The starting design is a 119-residue nanobody modelled against phosphoribosylglycinamide formyltransferase from Planctomycetota. All structures and binding outcomes here come from computation, not measurement.

Target sequence: MSDASSLRLVVLLSGSGRTLENLLEAIAAGRLPARVVAVVSSRPDVRGVAIATRAGLPVHVLPPAGRAVEDWSSAIFAVCRTADADLVVMAGFLHLVRIPADFAGRVVNIHPSLLPAFGGRGFHGMHVHRAVLDRGCTVSGCTVHLVDDEYDHGRILLQETVPVLPDDTPESLAARVFAAECRALPEAIRRIATPHS

Starting design: DVQLVESGGGLVQAGGSLRLSCAASGFTINRYRMYWGRQAPGKGREWVSGIFPSGNVKAYAKSVKGRFTISRDNAKNTLYLQMNNLKPEDTALYYCARRKSSDTPEYYWGQGTQVTVSS

A model of the two together, with the target as the first chain:
Amino acid sequence: MSDASSLRLVVLLSGSGRTLENLLEAIAAGRLPARVVAVVSSRPDVRGVAIATRAGLPVHVLPPAGRAVEDWSSAIFAVCRTADADLVVMAGFLHLVRIPADFAGRVVNIHPSLLPAFGGRGFHGMHVHRAVLDRGCTVSGCTVHLVDDEYDHGRILLQETVPVLPDDTPESLAARVFAAECRALPEAIRRIATPHS
Amino acid sequence: DVQLVESGGGLVQAGGSLRLSCAASGFTINRYRMYWGRQAPGKGREWVSGIFPSGNVKAYAKSVKGRFTISRDNAKNTLYLQMNNLKPEDTALYYCARRKSSDTPEYYWGQGTQVTVSS
Repeated sequence: MSDASSLRLVVLLSGSGRTLENLLEAIAAGRLPARVVAVVSSRPDVRGVAIATRAGLPVHVLPPAGRAVEDWSSAIFAVCRTADADLVVMAGFLHLVRIPADFAGRVVNIHPSLLPAFGGRGFHGMHVHRAVLDRGCTVSGCTVHLVDDEYDHGRILLQETVPVLPDDTPESLAARVFAAECRALPEAIRRIATPHS
Repeated sequence: DVQLVESGGGLVQAGGSLRLSCAASGFTINRYRMYWGRQAPGKGREWVSGIFPSGNVKAYAKSVKGRFTISRDNAKNTLYLQMNNLKPEDTALYYCARRKSSDTPEYYWGQGTQVTVSS
């Protein structure tokens, strides 16, 4: 059921779409006053595209290959503008974008570490969890943050910690962090969408 | 009926300040993302700033960032734009806006308040 105050989300993804799937579940359950109005994928034949298609969402596949980052970013944000997005959510999206002025402060990302630790170029997916384990961290987690033109530098909106356990593998840590991501991202968006009392 | 009424404009010297207000009626602003836009003579409409319902997530056009501050007072049902260090290029009709529905790209907007910055 649409609500005049519900946020319109465009989700950017590059892969499995587990984060998109979680957002759709939170919306359907009434926990998140939002709508996903379009999905942009940087890759054509990924599970995230299939999830969006089955949910009846407009899907735009925009691969970066052979394009300057400015031109590719312009194409992405043209989709966001046409969809009249309130918020652009980077959800397993693996690429730097140039954010145009009309979307400044309206792009969020979820990163699978406690930023500023283990962020920046090259830190995505399993690489993050391997790095956490290799450094001997006893705590990890995830961060929801605003996106500017530099990876993982925007204002932090919400963080959730998880323990690092003695026998963790990158896979077991990733699963625990992903469970935290599934709580943190919808909550951060919900906080943006509701009055601060 | 949803109405948005802007006020606080006027003539000001470069380097000066003005505070714009947008009084909303026919709805409560508390759950809505609210916007300021402007239109300079002979130009199209330009987005200036937006504020989410939380009040602590705000965005600004590059040309005004650091000089303008958007805020909301939900108890007074009013949106504000504090404009500091005004420049001649800030001269425009300023208006506030809200989307009509999450299902449509249509907006309510006011008739605007004129800001004129003399050099």

Numbering is sequential along each chain, not by an antibody scheme. In the binder's CDR2, F52 rests against target L7, D86, L87, R106 and I192. Binder R33, Y35, R99 and Y107 make polar contacts around target D84 and D86, while CDR1 and CDR3 also reach the target's N-terminal segment.

## Trial 1

Problem: What does V57F+P105G do to predicted binding?

Solution: Predicted affinity is about the same, so the starting design stays. In CDR2, F57 meets target L157 and I192, which valine only grazes, while CDR3 loses most of proline's contact with target D84. A gain and a loss may cancel.

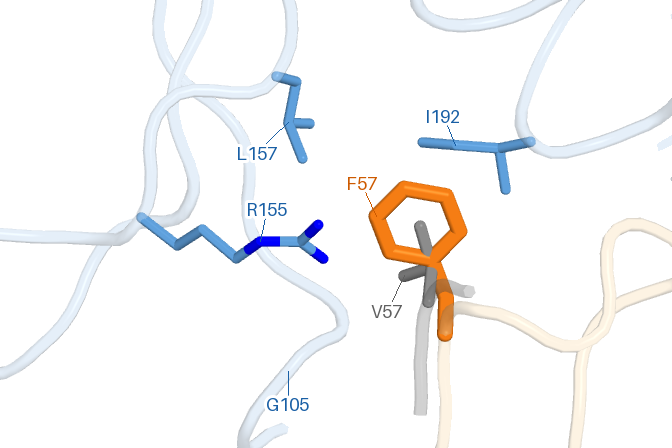
V57F near target L157 and I192, with the old side chain gray, the new one orange and target residues blue. Here and below, any dashes link polar atoms that lie close in one sampled model; some don't hold up in repeat predictions, and the text doesn't count them.

## Trial 2

Problem: How does N56S+V57F, both in CDR2, fare?

Solution: Predicted binding is essentially unchanged, and neither mutation is kept. F57 again reaches target L157 and I192. Position 56 trades a backbone hydrogen bond to target R155 for a hydrogen bond to H196, and binder S54 loses its bond to target T194.

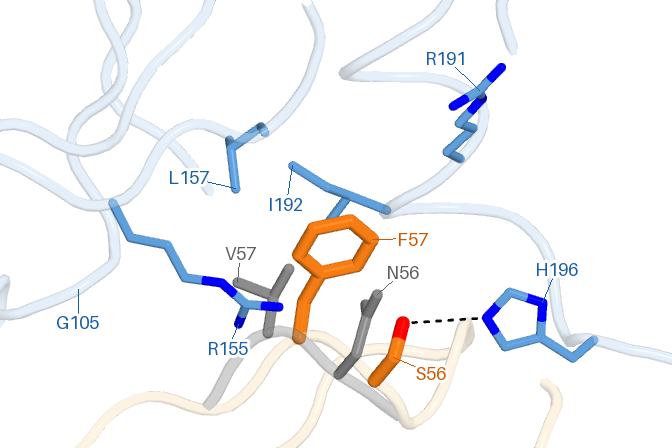
N56S+V57F near target R155, L157, I192 and H196.

## Trial 3

Problem: What follows from D103Y+P105Y in CDR3?

Solution: The pair is strongly disfavored by the calculation. Originally, D103 hydrogen-bonds to target S2 and P105 lies against target D84. The variant cannot be placed reliably, perhaps because the rings crowd the interface or the loop needs proline's rigidity.

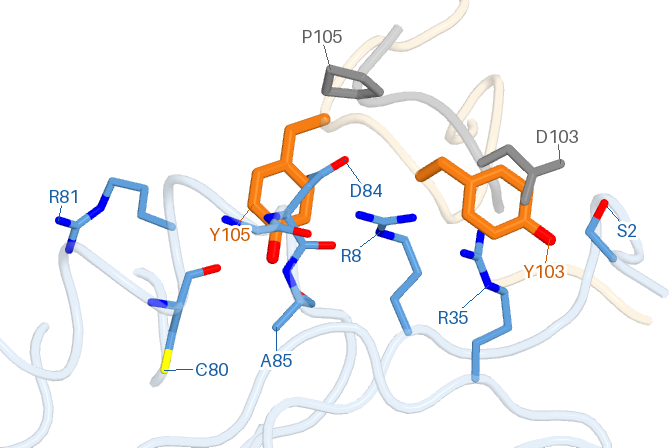
D103Y+P105Y overlaid on the earlier pose, near target S2, R8 and D84.

## Trial 4

Problem: How does F52R+R99H compare with the starting design?

Solution: Predicted affinity is far lower, with no dependable binding mode. Arginine brings charge to the largely hydrophobic site of F52, and histidine is unlikely to preserve R99's salt bridges to target D84 and D86. Either could be responsible.

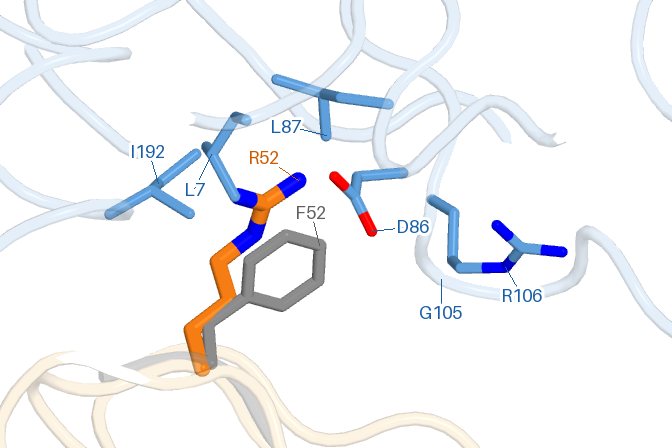
F52R overlaid on the earlier pose, near target L7, L87, R106 and I192.

## Trial 5

Problem: What does the CDR1 charge reversal R31E do?

Solution: It is predicted to weaken binding greatly. R31 leans on target P195, and the variant has no trustworthy pose. That modest contact does not explain so large an effect.

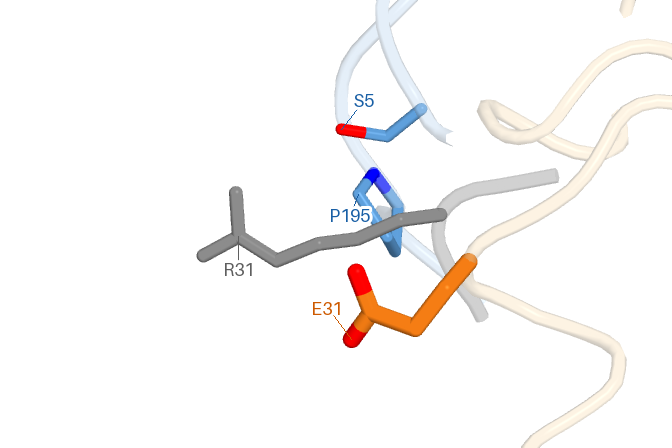
R31E near target S5 and P195.

## Trial 6

Problem: How does the calculation respond to P53N in CDR2?

Solution: Predicted binding is much weaker. P53 sits against target A193 and T194, whereas the asparagine variant finds no convincing placement. Proline may both supply a nonpolar surface and shape the loop beside binder F52.

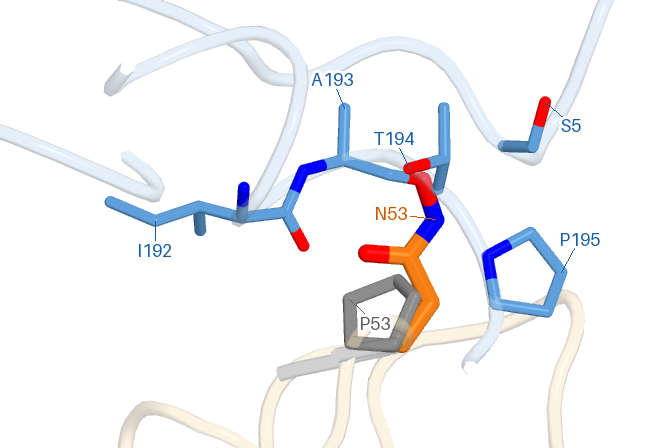
P53N near target A193, T194 and P195.

## Trial 7

Problem: What is the effect of V57F+E106I?

Solution: The pair is expected to enhance affinity and gives the best design so far. Where valine barely reaches the target, F57 fits against target L87, L146, L157 and I192. CDR3 position 106 has no steady contact before or after. Covering the hydrophobic patch plausibly helps, but earlier pairs containing V57F are neutral, so E106I may contribute indirectly.

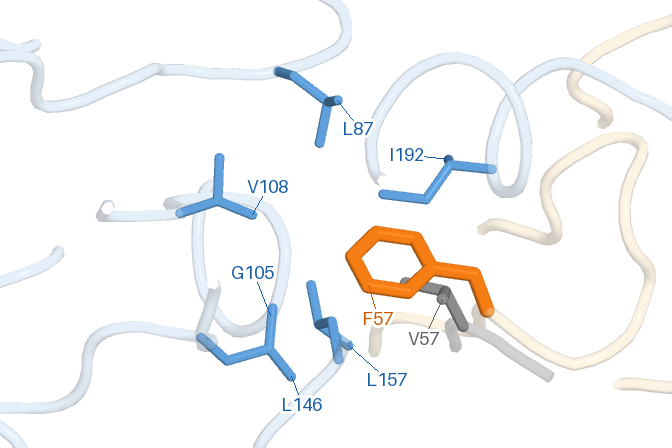
V57F among target L87, L146, L157 and I192.

## Trial 8

Problem: With V57F+E106I carried forward, what does F52G+S102R do?

Solution: Predicted affinity is much lower, and the pose becomes uncertain. Glycine removes the F52 ring from its hydrophobic site. S102 touches target S6 and makes a backbone hydrogen bond to target R8, where arginine might meet crowding or repulsion.

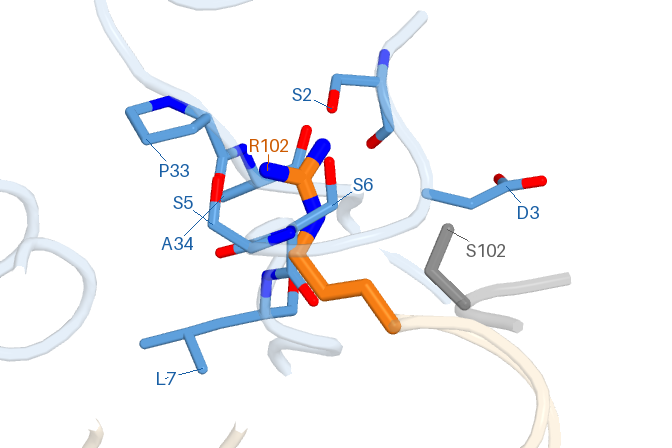
S102R overlaid on the earlier pose, near target D3, S5 and S6.

## Trial 9

Problem: How does R31E fare on this background?

Solution: It is disfavored by the calculation. Both arginine and glutamate only brush target A4, S5 and P195, so direct contacts offer no explanation. Longer-range electrostatics may be involved.

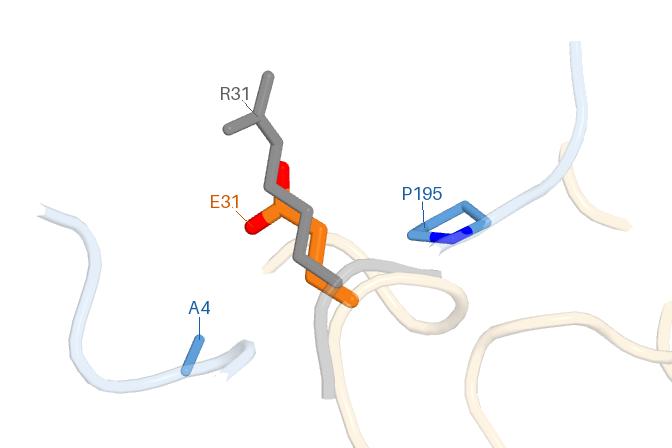
R31E near target A4 and P195.

## Trial 10

Problem: What happens with F52L+S101F?

Solution: These mutations are expected to reduce affinity sharply, and no reliable complex emerges. Leucine is hydrophobic but may not span target L7, L87 and I192 as F52 does. S101 in CDR3 has no steady contact, yet a ring there could disturb the loop.

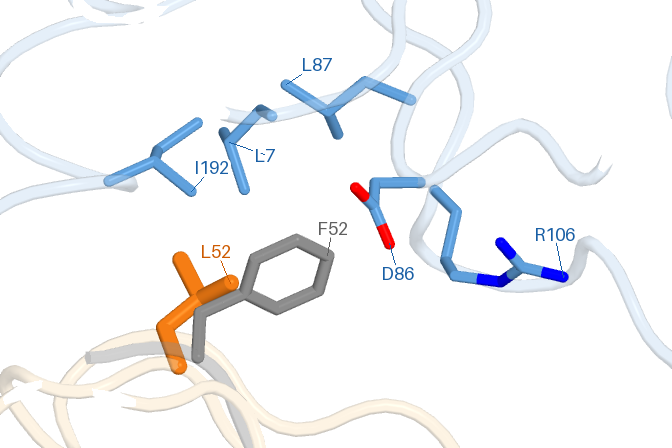
F52L overlaid on the earlier pose, near target L7, L87 and I192.

## Trial 11

Problem: What does S54G in CDR2 change?

Solution: Predicted binding is stronger, and S54G joins the best design so far. Position 54 gives up its packing against target I192 and its bond to H196, but keeps the backbone hydrogen bond with I192 and adds one with T194. Glycine's flexibility probably lets the two backbones pair more comfortably.

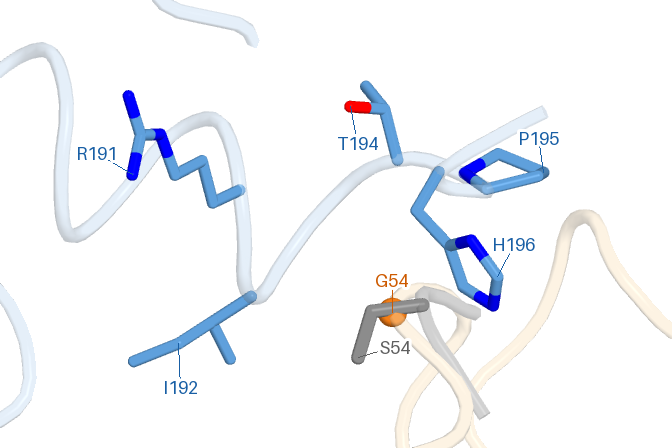
S54G beside target I192, T194 and H196.

## Trial 12

Problem: How does R33K+R99K compare with the best design so far?

Solution: It is heavily disfavored by the calculation, leaving no credible pose. Both arginines form salt bridges with target D86, and R99 also engages the side chain and backbone of target D84. Lysine keeps the charge, so arginine's reach or hydrogen-bonding geometry may matter at one position or both.

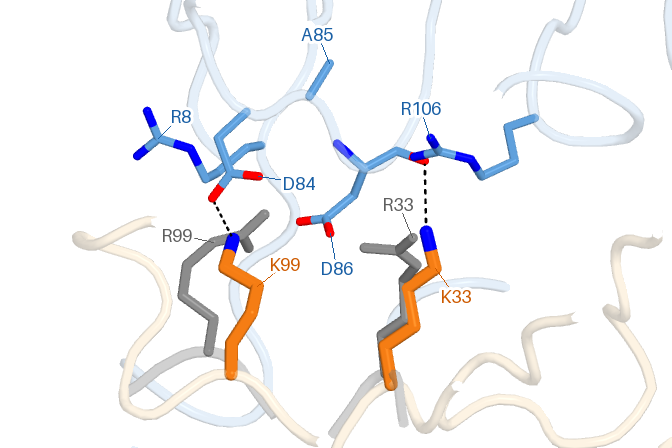
R33K+R99K near target R8, D84, D86 and R106.

## Trial 13

Problem: What is the outcome of R33V+N56D?

Solution: Predicted affinity is far higher, and both mutations are carried forward. V33 only skims target L7 and D86, losing the D86 salt bridge but also removing a positive charge beside target R106. D56 loses the backbone bond to target R155 and has no steady contact. Meanwhile, binder Y35 gains a hydrogen bond to target D86, and binder W47 settles against target R106. Relieved repulsion is a plausible cause, although neither mutation is tested alone.

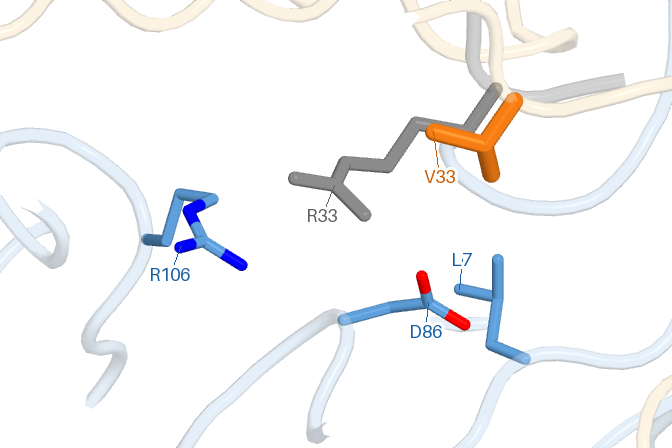
R33V near target L7, D86 and R106.

## Trial 14

Problem: What does S101M+Y107P in CDR3 do?

Solution: The pair is predicted to weaken binding substantially. Position 101 shifts from target D3 to A4, and proline loses Y107's hydrogen bond and packing with target D84. Binder Y35 also loses its bond to target D86, suggesting wider disruption at the acidic patch.

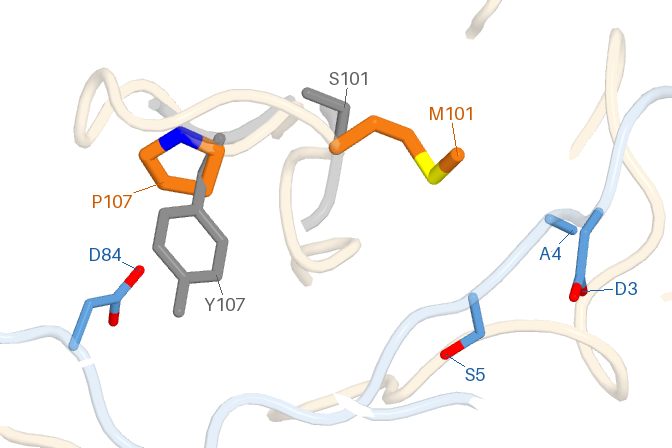
S101M+Y107P near target D3, A4 and D84.

## Trial 15

Problem: How does Y32K+Y107G fare?

Solution: Predicted binding is far weaker, and the variant's placement is unresolved. The mutations remove one ring from target A4 and another from target D84, along with its hydrogen bond. Their separate costs are unknown.

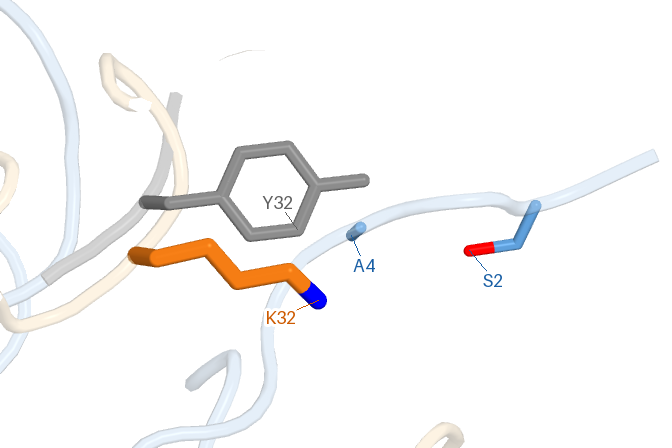
Y32K near target S2 and A4.

## Trial 16

Problem: What follows from F52V+Y107E?

Solution: This combination is expected to reduce affinity greatly, with no well-defined pose. Valine probably underfills the F52 site, while glutamate would replace Y107's hydrogen bond to target D84 with a nearby like charge.

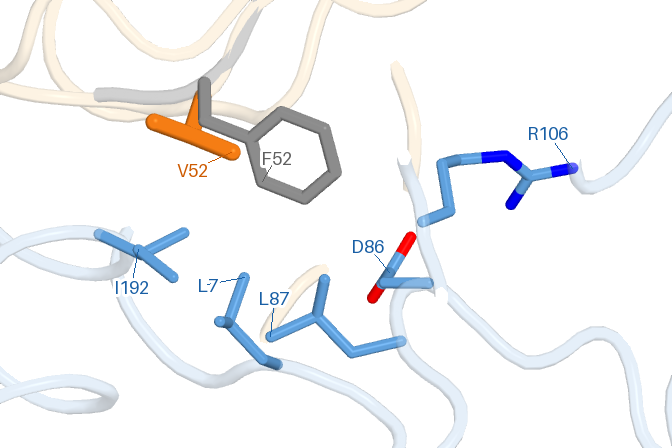
F52V overlaid on the earlier pose, near target L7, L87 and I192.

## Trial 17

Problem: What is the effect of F57M+S101Y?

Solution: Predicted affinity is much lower. F57 contacts target L87, L146, L157 and I192, but methionine retains only I192. Position 101 moves from target D3 to M1, and binder S102 loses its packing against target D3 and S6. Either site could account for the drop.

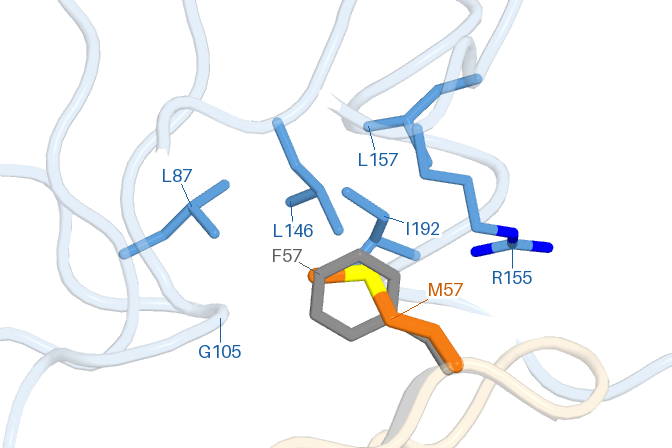
F57M near target L87, L146, L157 and I192.

## Trial 18

Problem: What does S101Y do alone?

Solution: It is strongly disfavored by the calculation. Serine touches target D3, whereas tyrosine has no steady contact and the binder adopts a different pose, suggesting that bulk fits poorly here. The previous result therefore cannot be pinned on F57M.

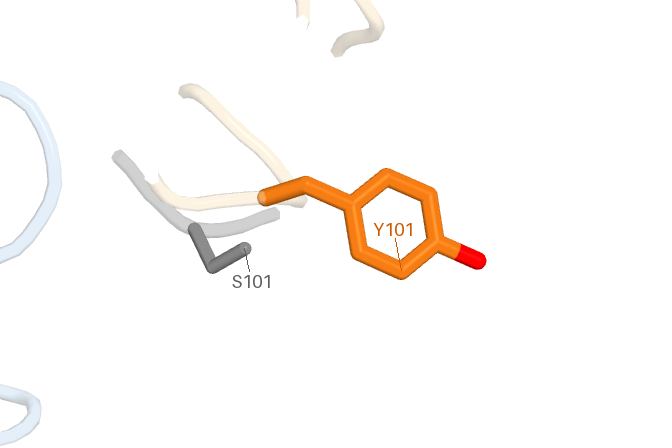
S101Y, with the earlier binder overlaid on the new pose.

## What the target wants

The best design overall carries R33V+S54G+N56D+V57F+E106I, and its predicted binding is far stronger than that of the starting design, with a confidently modelled interface.

Final design: DVQLVESGGGLVQAGGSLRLSCAASGFTINRYVMYWGRQAPGKGREWVSGIFPGGDFKAYAKSVKGRFTISRDNAKNTLYLQMNNLKPEDTALYYCARRKSSDTPIYYWGQGTQVTVSS

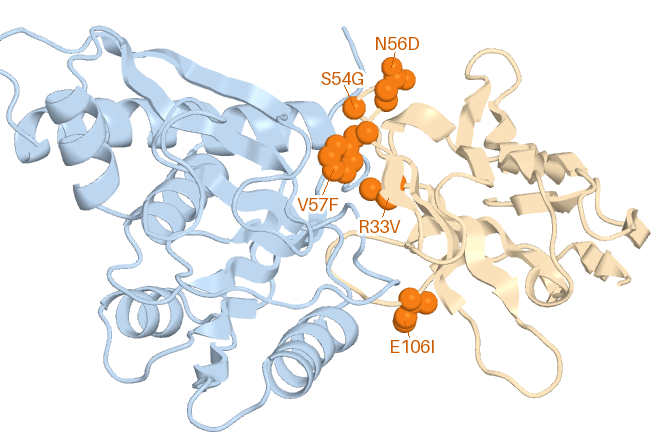
The final complex, with the target pale blue, the binder pale orange and the mutated side chains as orange spheres.

The predictions favor a hydrophobic center built from CDR2, with phenylalanine at 52 against target L7, L87 and I192, and another at 57 extending to target L146 and L157. Between them, binder P53 and G54 suit close backbone pairing with target I192 and T194.

At target D84 and D86, they favor keeping arginine at binder position 99 and hydrogen-bonding tyrosines at 35 and 107. A small, neutral residue at 33, near target R106, is favored together with D56, so a salt bridge beside a like charge can be dispensable.

The predictions argue against glutamate at binder position 31, asparagine at 53 and bulky residues at 101. Every replacement of F52, R99 or Y107 is also disfavored, though always alongside another mutation, so the case for keeping each rests partly on its modelled contacts.